Reshaping a minibinder against ribosomal RNA large subunit methyltransferase H

The starting design was a helical minibinder of 71 residues, modeled against ribosomal RNA large subunit methyltransferase H from the Terrabacteria group. All structures and effects on binding were computed, and none was tested by experiment.

Target: MRYRIVAVGQLKRGFYEEGCAFYLDRLQRVTGIEVLEIKDGKDRDGDRRKAAESASLLEQADGRVVALDERGKQFGSEDLAQIVSLAETQAVSRLSFLIGGADGHSAELLNRADEVWRLSDLTLPHELARLVLLEQLYRAEMIRSGHPYHRA

Starting binder: GKEEVREMFDEVKKLAKKLGLEGLPQFKFLSKAVKEYLDSDDDDDEELREDLIKWIEYFREYAKKFAEENQ

Co-folded model of the target and the binder:
């Protein structure tokens, strides 16, 4: 399985950068994964900015598309491991995860995504959402490989 | 302000210690982020404060689910 994370904005904080790099480095040793950053929209109208950002996210998406949005189904690492394994048996070669900006996703993006998931019942800031997603993907790959995701 | 984040993190740290979760990378990154915020001279970083409150709550829910799954 190959992963693509398409996210609006750059990481601003060192601790987010370090955390994301930690999991990304480990994931890249066991799977093909890439993170693509979409520029923040500059339109003063929040709806137009959201629409432009959502169009850019969709343009970069490939394979099976999962939108991360608070309106989606809750999933955990075990669910993600099952989704990835099922997708492989269906000859799906790539999963794309879409993380919106501060204004979230457009209705069009949510309707066109193959699935809509939420990482938590909490509305996570988009930088934290990226870190959480990378950690969940890492746990899913450890579950699929039978390696213990160790606490220390 | 900083006092709220300190109190919330102290509670989650006690929970993490009780459950043996202090060694997890996700706890270590949260701990680092909280330390950087509390050690900074910038008490007006509202965005970071709100991020950390949500991050602490997220980890607390993670820890509770971990405890339930390992009963």
């Amino acid at each position: 399985m190959r992963y693509r994370i398409v996210a609006v904005g750059q990481l601003k904080r060192g601790f987010y950068e370090e955390g994301c790099a930690f999991y990304l480095d480990r994931l890249q040793r066991v799977t093909g994964i890439e993170v693509l950053e979409i520029k923040d929209g500059k339109d003063r109208d929040g709806d137009r900015r959201k629409a432009a950002e959502s169009a850019s996210l969709l343009e970069q998406a490939d394979g099976r598309v999962v939108a991360l949005d608070e309106r989606g189904k809750q999933f955990g690492s075990e669910d993600l491991a099952q989704i990835v394994s099922l997708a492989e048996t269906q000859a799906v070669s790539r999963l794309s995860f879409l993380i919106g900006g501060a204004d979230g996703h457009s209705a069009e993006l949510l309707n066109r995504a193959d699935e809509v998931w939420r990482l938590s019942d909490l509305t996570l800031p988009h930088e934290l959402a990226r870190l959480v997603l990378l950690e969940q993907l890492y746990r899913a790959e450890m579950i699929r490989s039978g390696h213990p995701y160790h606490r220390a | 302000g900083k006092e709220e984040v300190r109190e919330m993190f102290d509670e989650v740290k006690k929970l993490a210690k009780k459950l043996g979760l202090e060694g997890l990378p996700q706890f270590k990154f949260l701990s680092k982020a909280v330390k950087e915020y509390l050690d900074s001279d910038d008490d007006d970083d509202e965005e970071l404060r709100e991020d950390l409150i949500k991050w602490i709550e997220y980890f607390r829910e993670y820890a509770k689910k971990f405890a339930e799954e390992n009963q």

The binder sat on its second and third helices. From helix 2, F29 lay against target E18, G19 and F22, while Q26 hydrogen-bonded to target Y23, E135 and Y149. From helix 3, W55 met a hydrophobic patch formed by target F15, Y16, L128 and L131. Each trial made one or more swaps in the running best, initially this design.

Trial 1 combined L24E, A33M and F66W. Loop residue L24 and helix 3 residue F66 had touched target R151, and A33 in helix 2 had touched target F15. With these swaps, the modeled complex seemed far more loosely bound. No reliable placement emerged, so the loss could not be traced to any one swap.

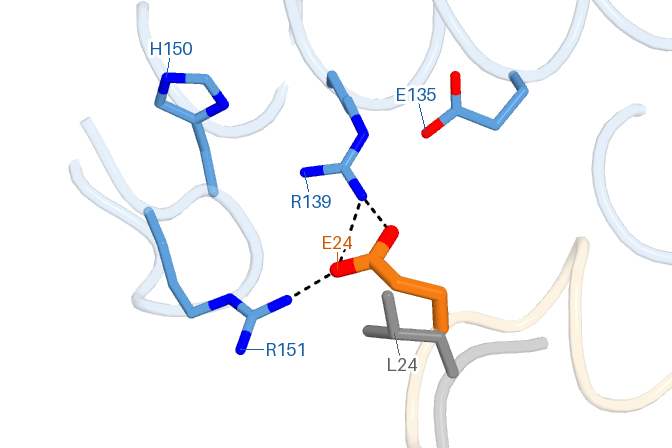
L24E near target E135, R139, H150 and R151, with the old side chain gray, the new one orange and target residues blue. Throughout, dashed lines are the polar contacts of just the one model drawn; the description keeps to bonds found in a majority of the models.

Trial 2 made E57D in helix 3, where glutamate had grazed target L122. Predicted affinity held steady. The shorter aspartate also grazed L122, suggesting that little depended on the acid's reach.

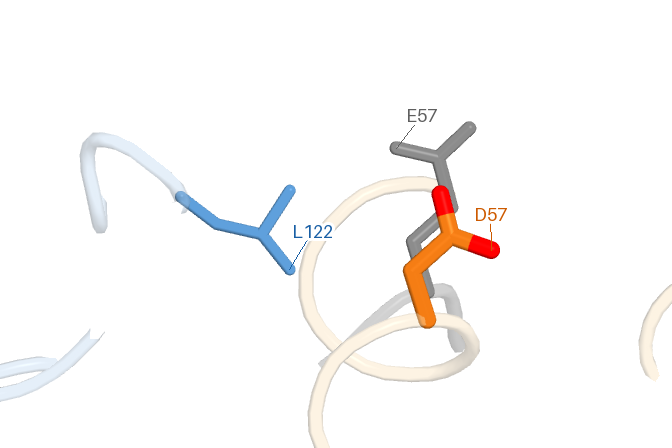
E57D beside target L122.

Trial 3 combined L24I, K54Q and E57Q. L24 had shared a backbone hydrogen bond with target R151, K54 had bonded to the backbone of target T123 and touched P125, and E57 had skimmed target L122. The variant was predicted to be comparable to the running best. The R151 and T123 bonds disappeared, while Q57 settled against L122, perhaps in compensation.

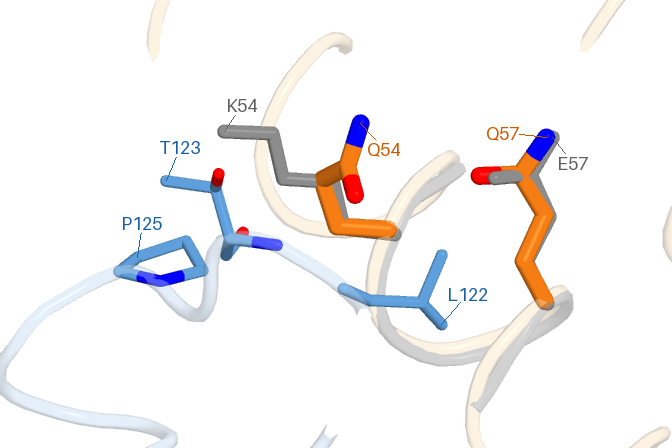
K54Q and E57Q with target L122, T123 and P125.

Trial 4 made W55I, replacing the ring that met target F15, Y16, L128 and L131. The swap seemed to hurt predicted binding badly. Isoleucine no longer reached L131, and binder D51 lost its contacts with target Y16 and P125. The patch probably needed tryptophan's broad surface.

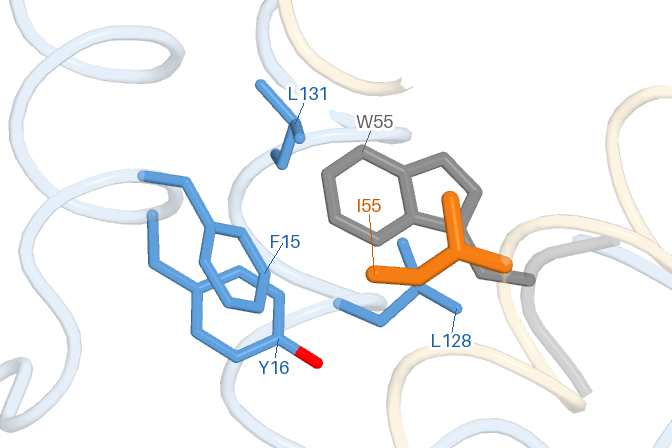
W55I among target F15, Y16, L128 and L131.

Trial 5 made F66Y, adding a hydroxyl to the ring resting on target R151. With it in place, the binder was predicted to match the running best. Tyrosine found no lasting partner, so the original contact appeared dispensable.

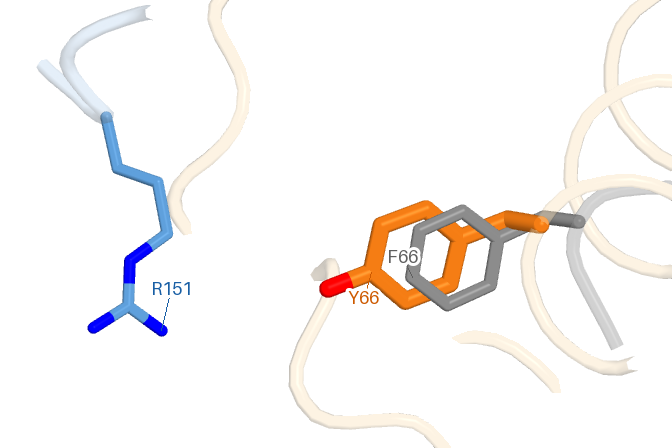
F66Y near target R151.

Trial 6 combined F29I, A33W and F66Q. F29 had covered target E18, G19 and F22, while A33 and F66 had touched target F15 and R151, respectively. The prediction was that binding would be severely compromised. I29 touched F15 and E18 but missed G19 and F22, W33 met target G14 and F15, and Q66 brushed target R139. Binder Q26 also lost its bonds to target E135 and Y149. Removing one ring and adding another a turn away may have unseated helix 2, though the swaps were not separated.

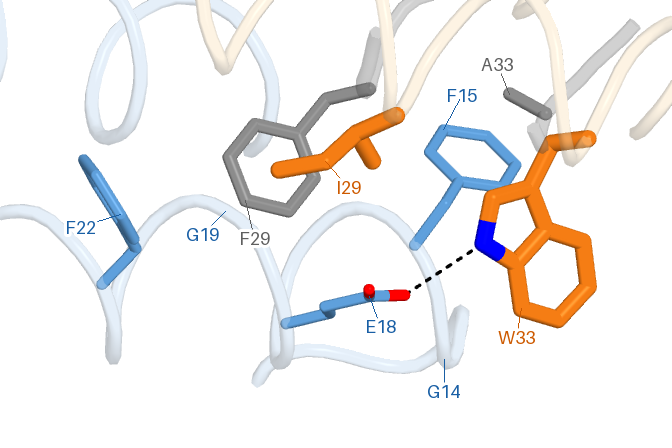
F29I and A33W with target G14, F15, E18, G19 and F22.

Trial 7 made L48Y in helix 3, where leucine had leaned on target R13 and F15. The modeled complex seemed much more loosely bound. Tyrosine kept both partners, but binder D51 lost its bond to target Y16. The larger ring may have fitted poorly, although the contacts did not explain so large a loss.

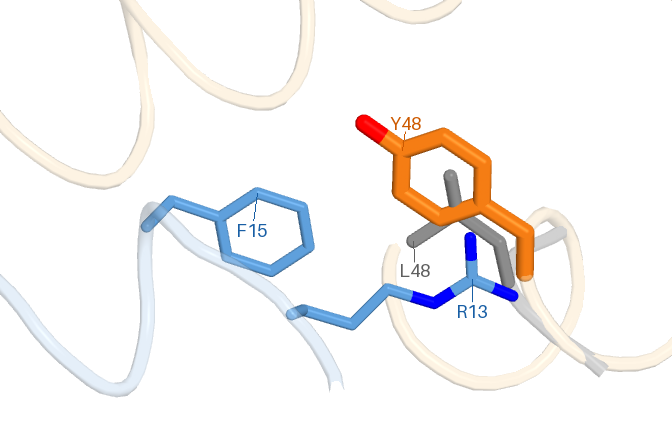
L48Y beside target R13 and F15.

Trial 8 combined Q26K, E36I and D45Q. Q26 had bonded to target Y23, E135 and Y149, E36 had brushed target F15, and loop residue D45 had formed a salt bridge with target R13. With these swaps introduced, computed affinity stayed about level. K26 paired with E135 but approached the positive target R139, I36 still brushed F15, and Q45 gave up the bridge. Gains and losses may have canceled.

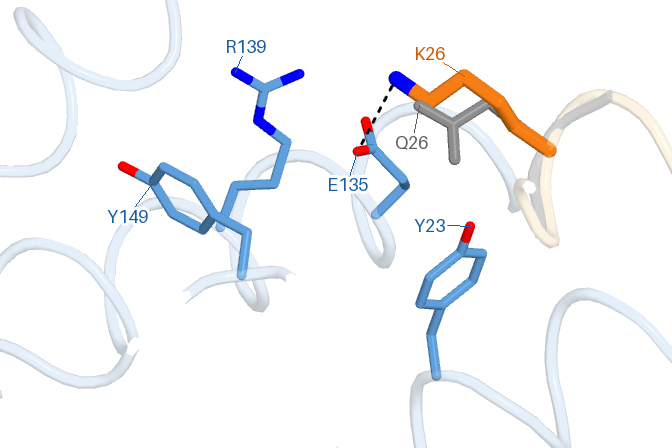
Q26K among target Y23, E135, R139 and Y149.

Trial 9 made F29N, replacing the ring over target E18, G19 and F22. The variant was a far weaker predicted hit than the running best. It could not be placed reliably, plausibly because a small polar amide could not replace the ring's packing against the target helix.

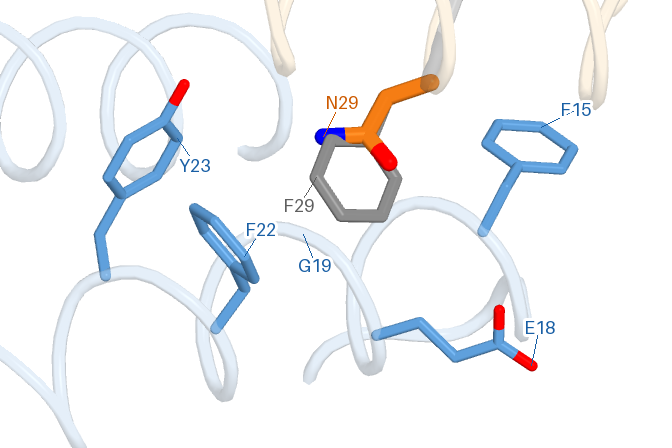
F29N laid onto the earlier design's pose, with target F15, E18, G19, F22 and Y23.

Trial 10 made L24E alone, changing the leucine beside target R151. The swap seemed to do little to predicted binding. Glutamate hydrogen-bonded to target H150 instead, suggesting an adaptable loop. This pointed to A33M, F66W or the combination as the trouble in trial 1.

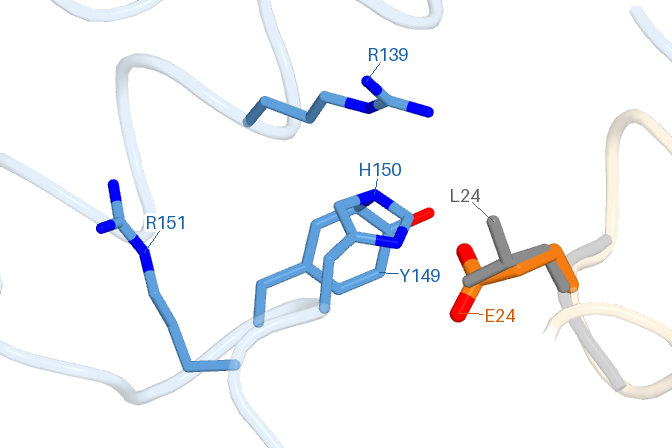
L24E with target R139, Y149, H150 and R151.

Trial 11 made E47Q in helix 3, where glutamate had only just reached target R13. The binder matched the running best in the predictions. Glutamine made no persistent contact, as suited a peripheral position. Binder D51 lost its bond to target Y16 here too, so that loss alone was unlikely to explain trials 4 and 7.

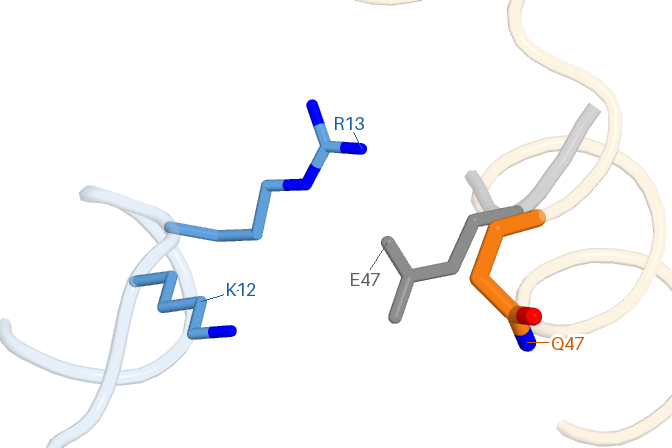
E47Q near target K12 and R13.

Trial 12 combined D51Q, E57Q and F66L. D51 in helix 3 had bonded to target Y16 and touched P125, close to the negative E127. E57 had grazed target L122, and F66 had rested on target R151. Binding was predicted to improve, and all three swaps entered the running best. Q51 kept the bond and packed against both Y16 and P125, Q57 pressed on L122, and L66 brushed target R139 and H150. Relief of the repulsion with E127 was a plausible reason, but no variant isolated it.

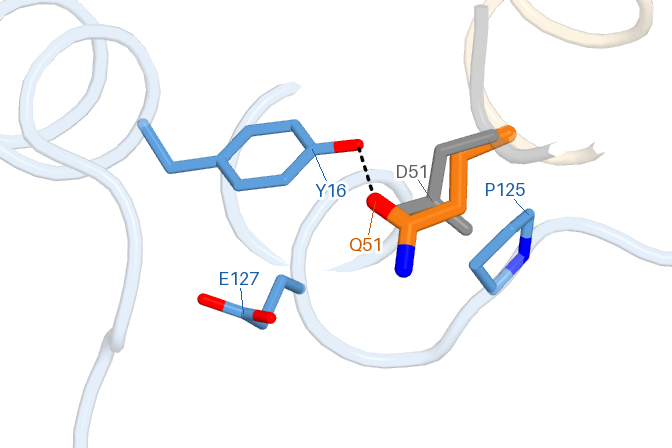
D51Q with target Y16, P125 and E127.

Trial 13 made A33Y in this new running best, enlarging the methyl group facing target F15. The modeled complex seemed far more loosely bound. Tyrosine kept F15 and hydrogen-bonded to target E18, but binder Q26 lost hold of target E135 and Y149. Bulk here probably displaced helix 2, consistent with the trials containing A33M and A33W.

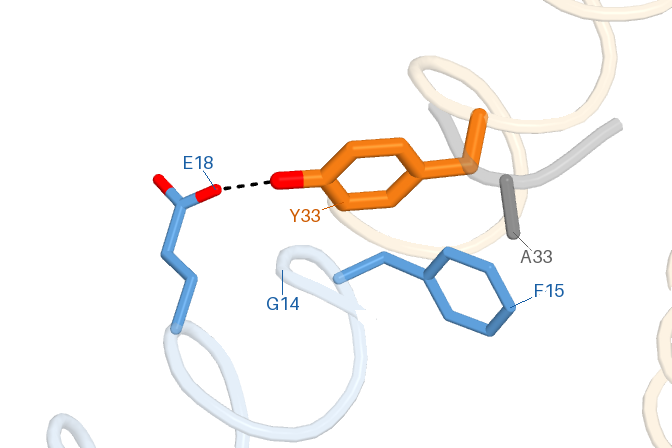
A33Y beside target G14, F15 and E18.

Trial 14 made Q26I, replacing a glutamine then bonded to target E135 and Y149. Predicted affinity rose, and the swap joined the running best. Isoleucine nestled against target Y23, L131 and E135, with a backbone hydrogen bond to Y23, while binder L24 and P25 gained contacts with Y149 and Y23, respectively. Nonpolar packing apparently suited this site better than side-chain hydrogen bonds, which must compete with water.

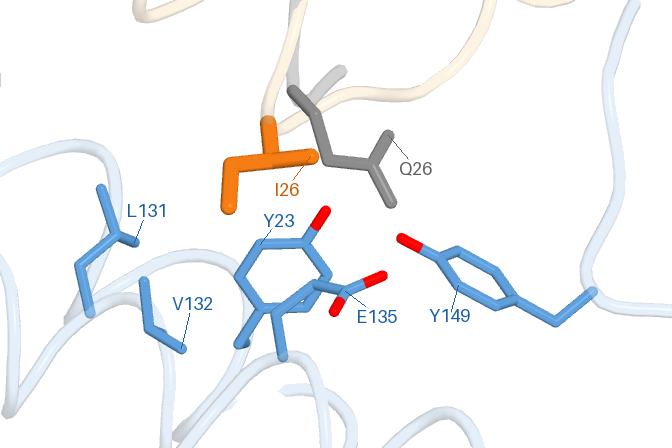
Q26I among target Y23, L131, V132, E135 and Y149.

Trial 15 made L66W, where leucine now lay against target R139. The variant was a comparable predicted hit to the running best and was not kept. Tryptophan only skimmed R139, while binder Y62 gained a hydrogen bond to it. Position 66 again appeared tolerant.

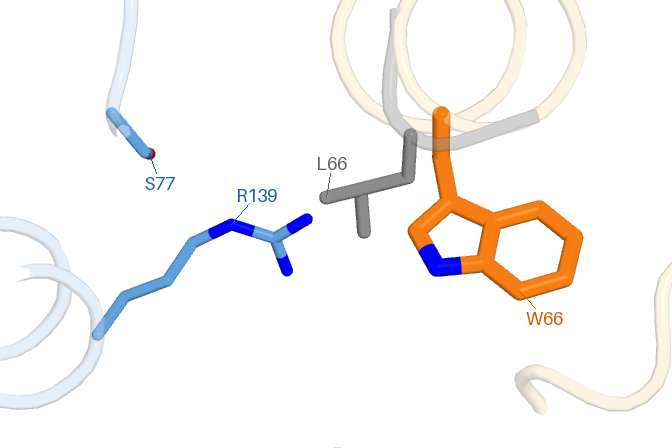
L66W near target S77 and R139.

Trial 16 combined L19E, I26F and Y58M. L19 in helix 1 had no regular target partner, I26 had met target Y23, L131 and E135, and Y58 in helix 3 had covered target S120, L124 and V132 while bonding to Q136. The swaps seemed to hurt predicted binding greatly. The binder adopted a different pose, with F26 on target F15 and Y16, M58 on target G14, F15 and E18, and E19 still without a target partner. Altering two packed positions together may have spoiled the fit, but no single swap could be blamed.

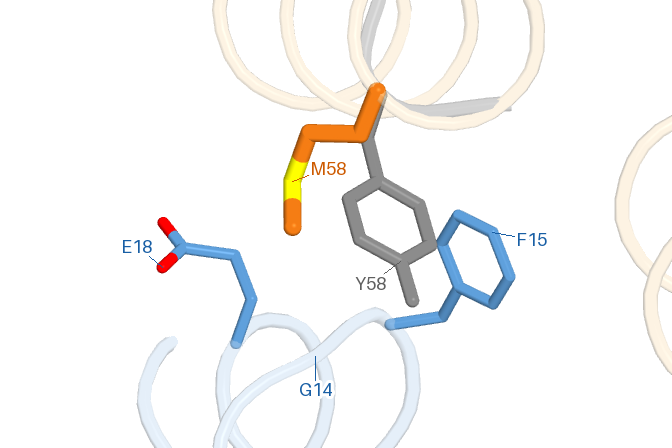
Y58M with target G14, F15 and E18, the old binder laid onto the new pose.

The best design overall came from trial 14 and carried Q26I, D51Q, E57Q and F66L. It was predicted to bind far better than the start, through a confidently modeled interface.

Final binder: GKEEVREMFDEVKKLAKKLGLEGLPIFKFLSKAVKEYLDSDDDDDEELREQLIKWIQYFREYAKKLAEENQ

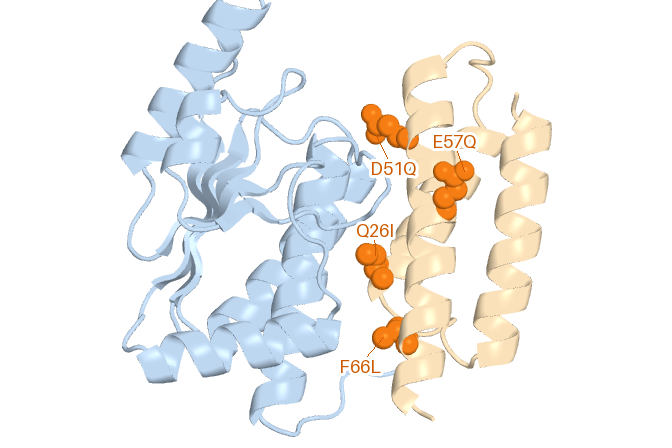
The whole final complex, with the target pale blue, the binder pale orange and side chains that differ from the start as orange spheres.

The predictions favored a binder anchored by aromatic rings, with W55 on the target patch of F15, Y16, L128 and L131, and F29 across target E18, G19 and F22. Binder Y58 also packed broadly, though it was never changed alone. Around these anchors, the predictions preferred isoleucine at 26, a small alanine at 33 and leucine over tyrosine at 48. Less certainly, they preferred a neutral amide at 51, near target E127. Binder positions 24, 47, 57 and 66 tolerated change. The things to avoid were shrinking the rings at 29 and 55 and adding bulk against target F15, even where that bulk offered a new hydrogen bond.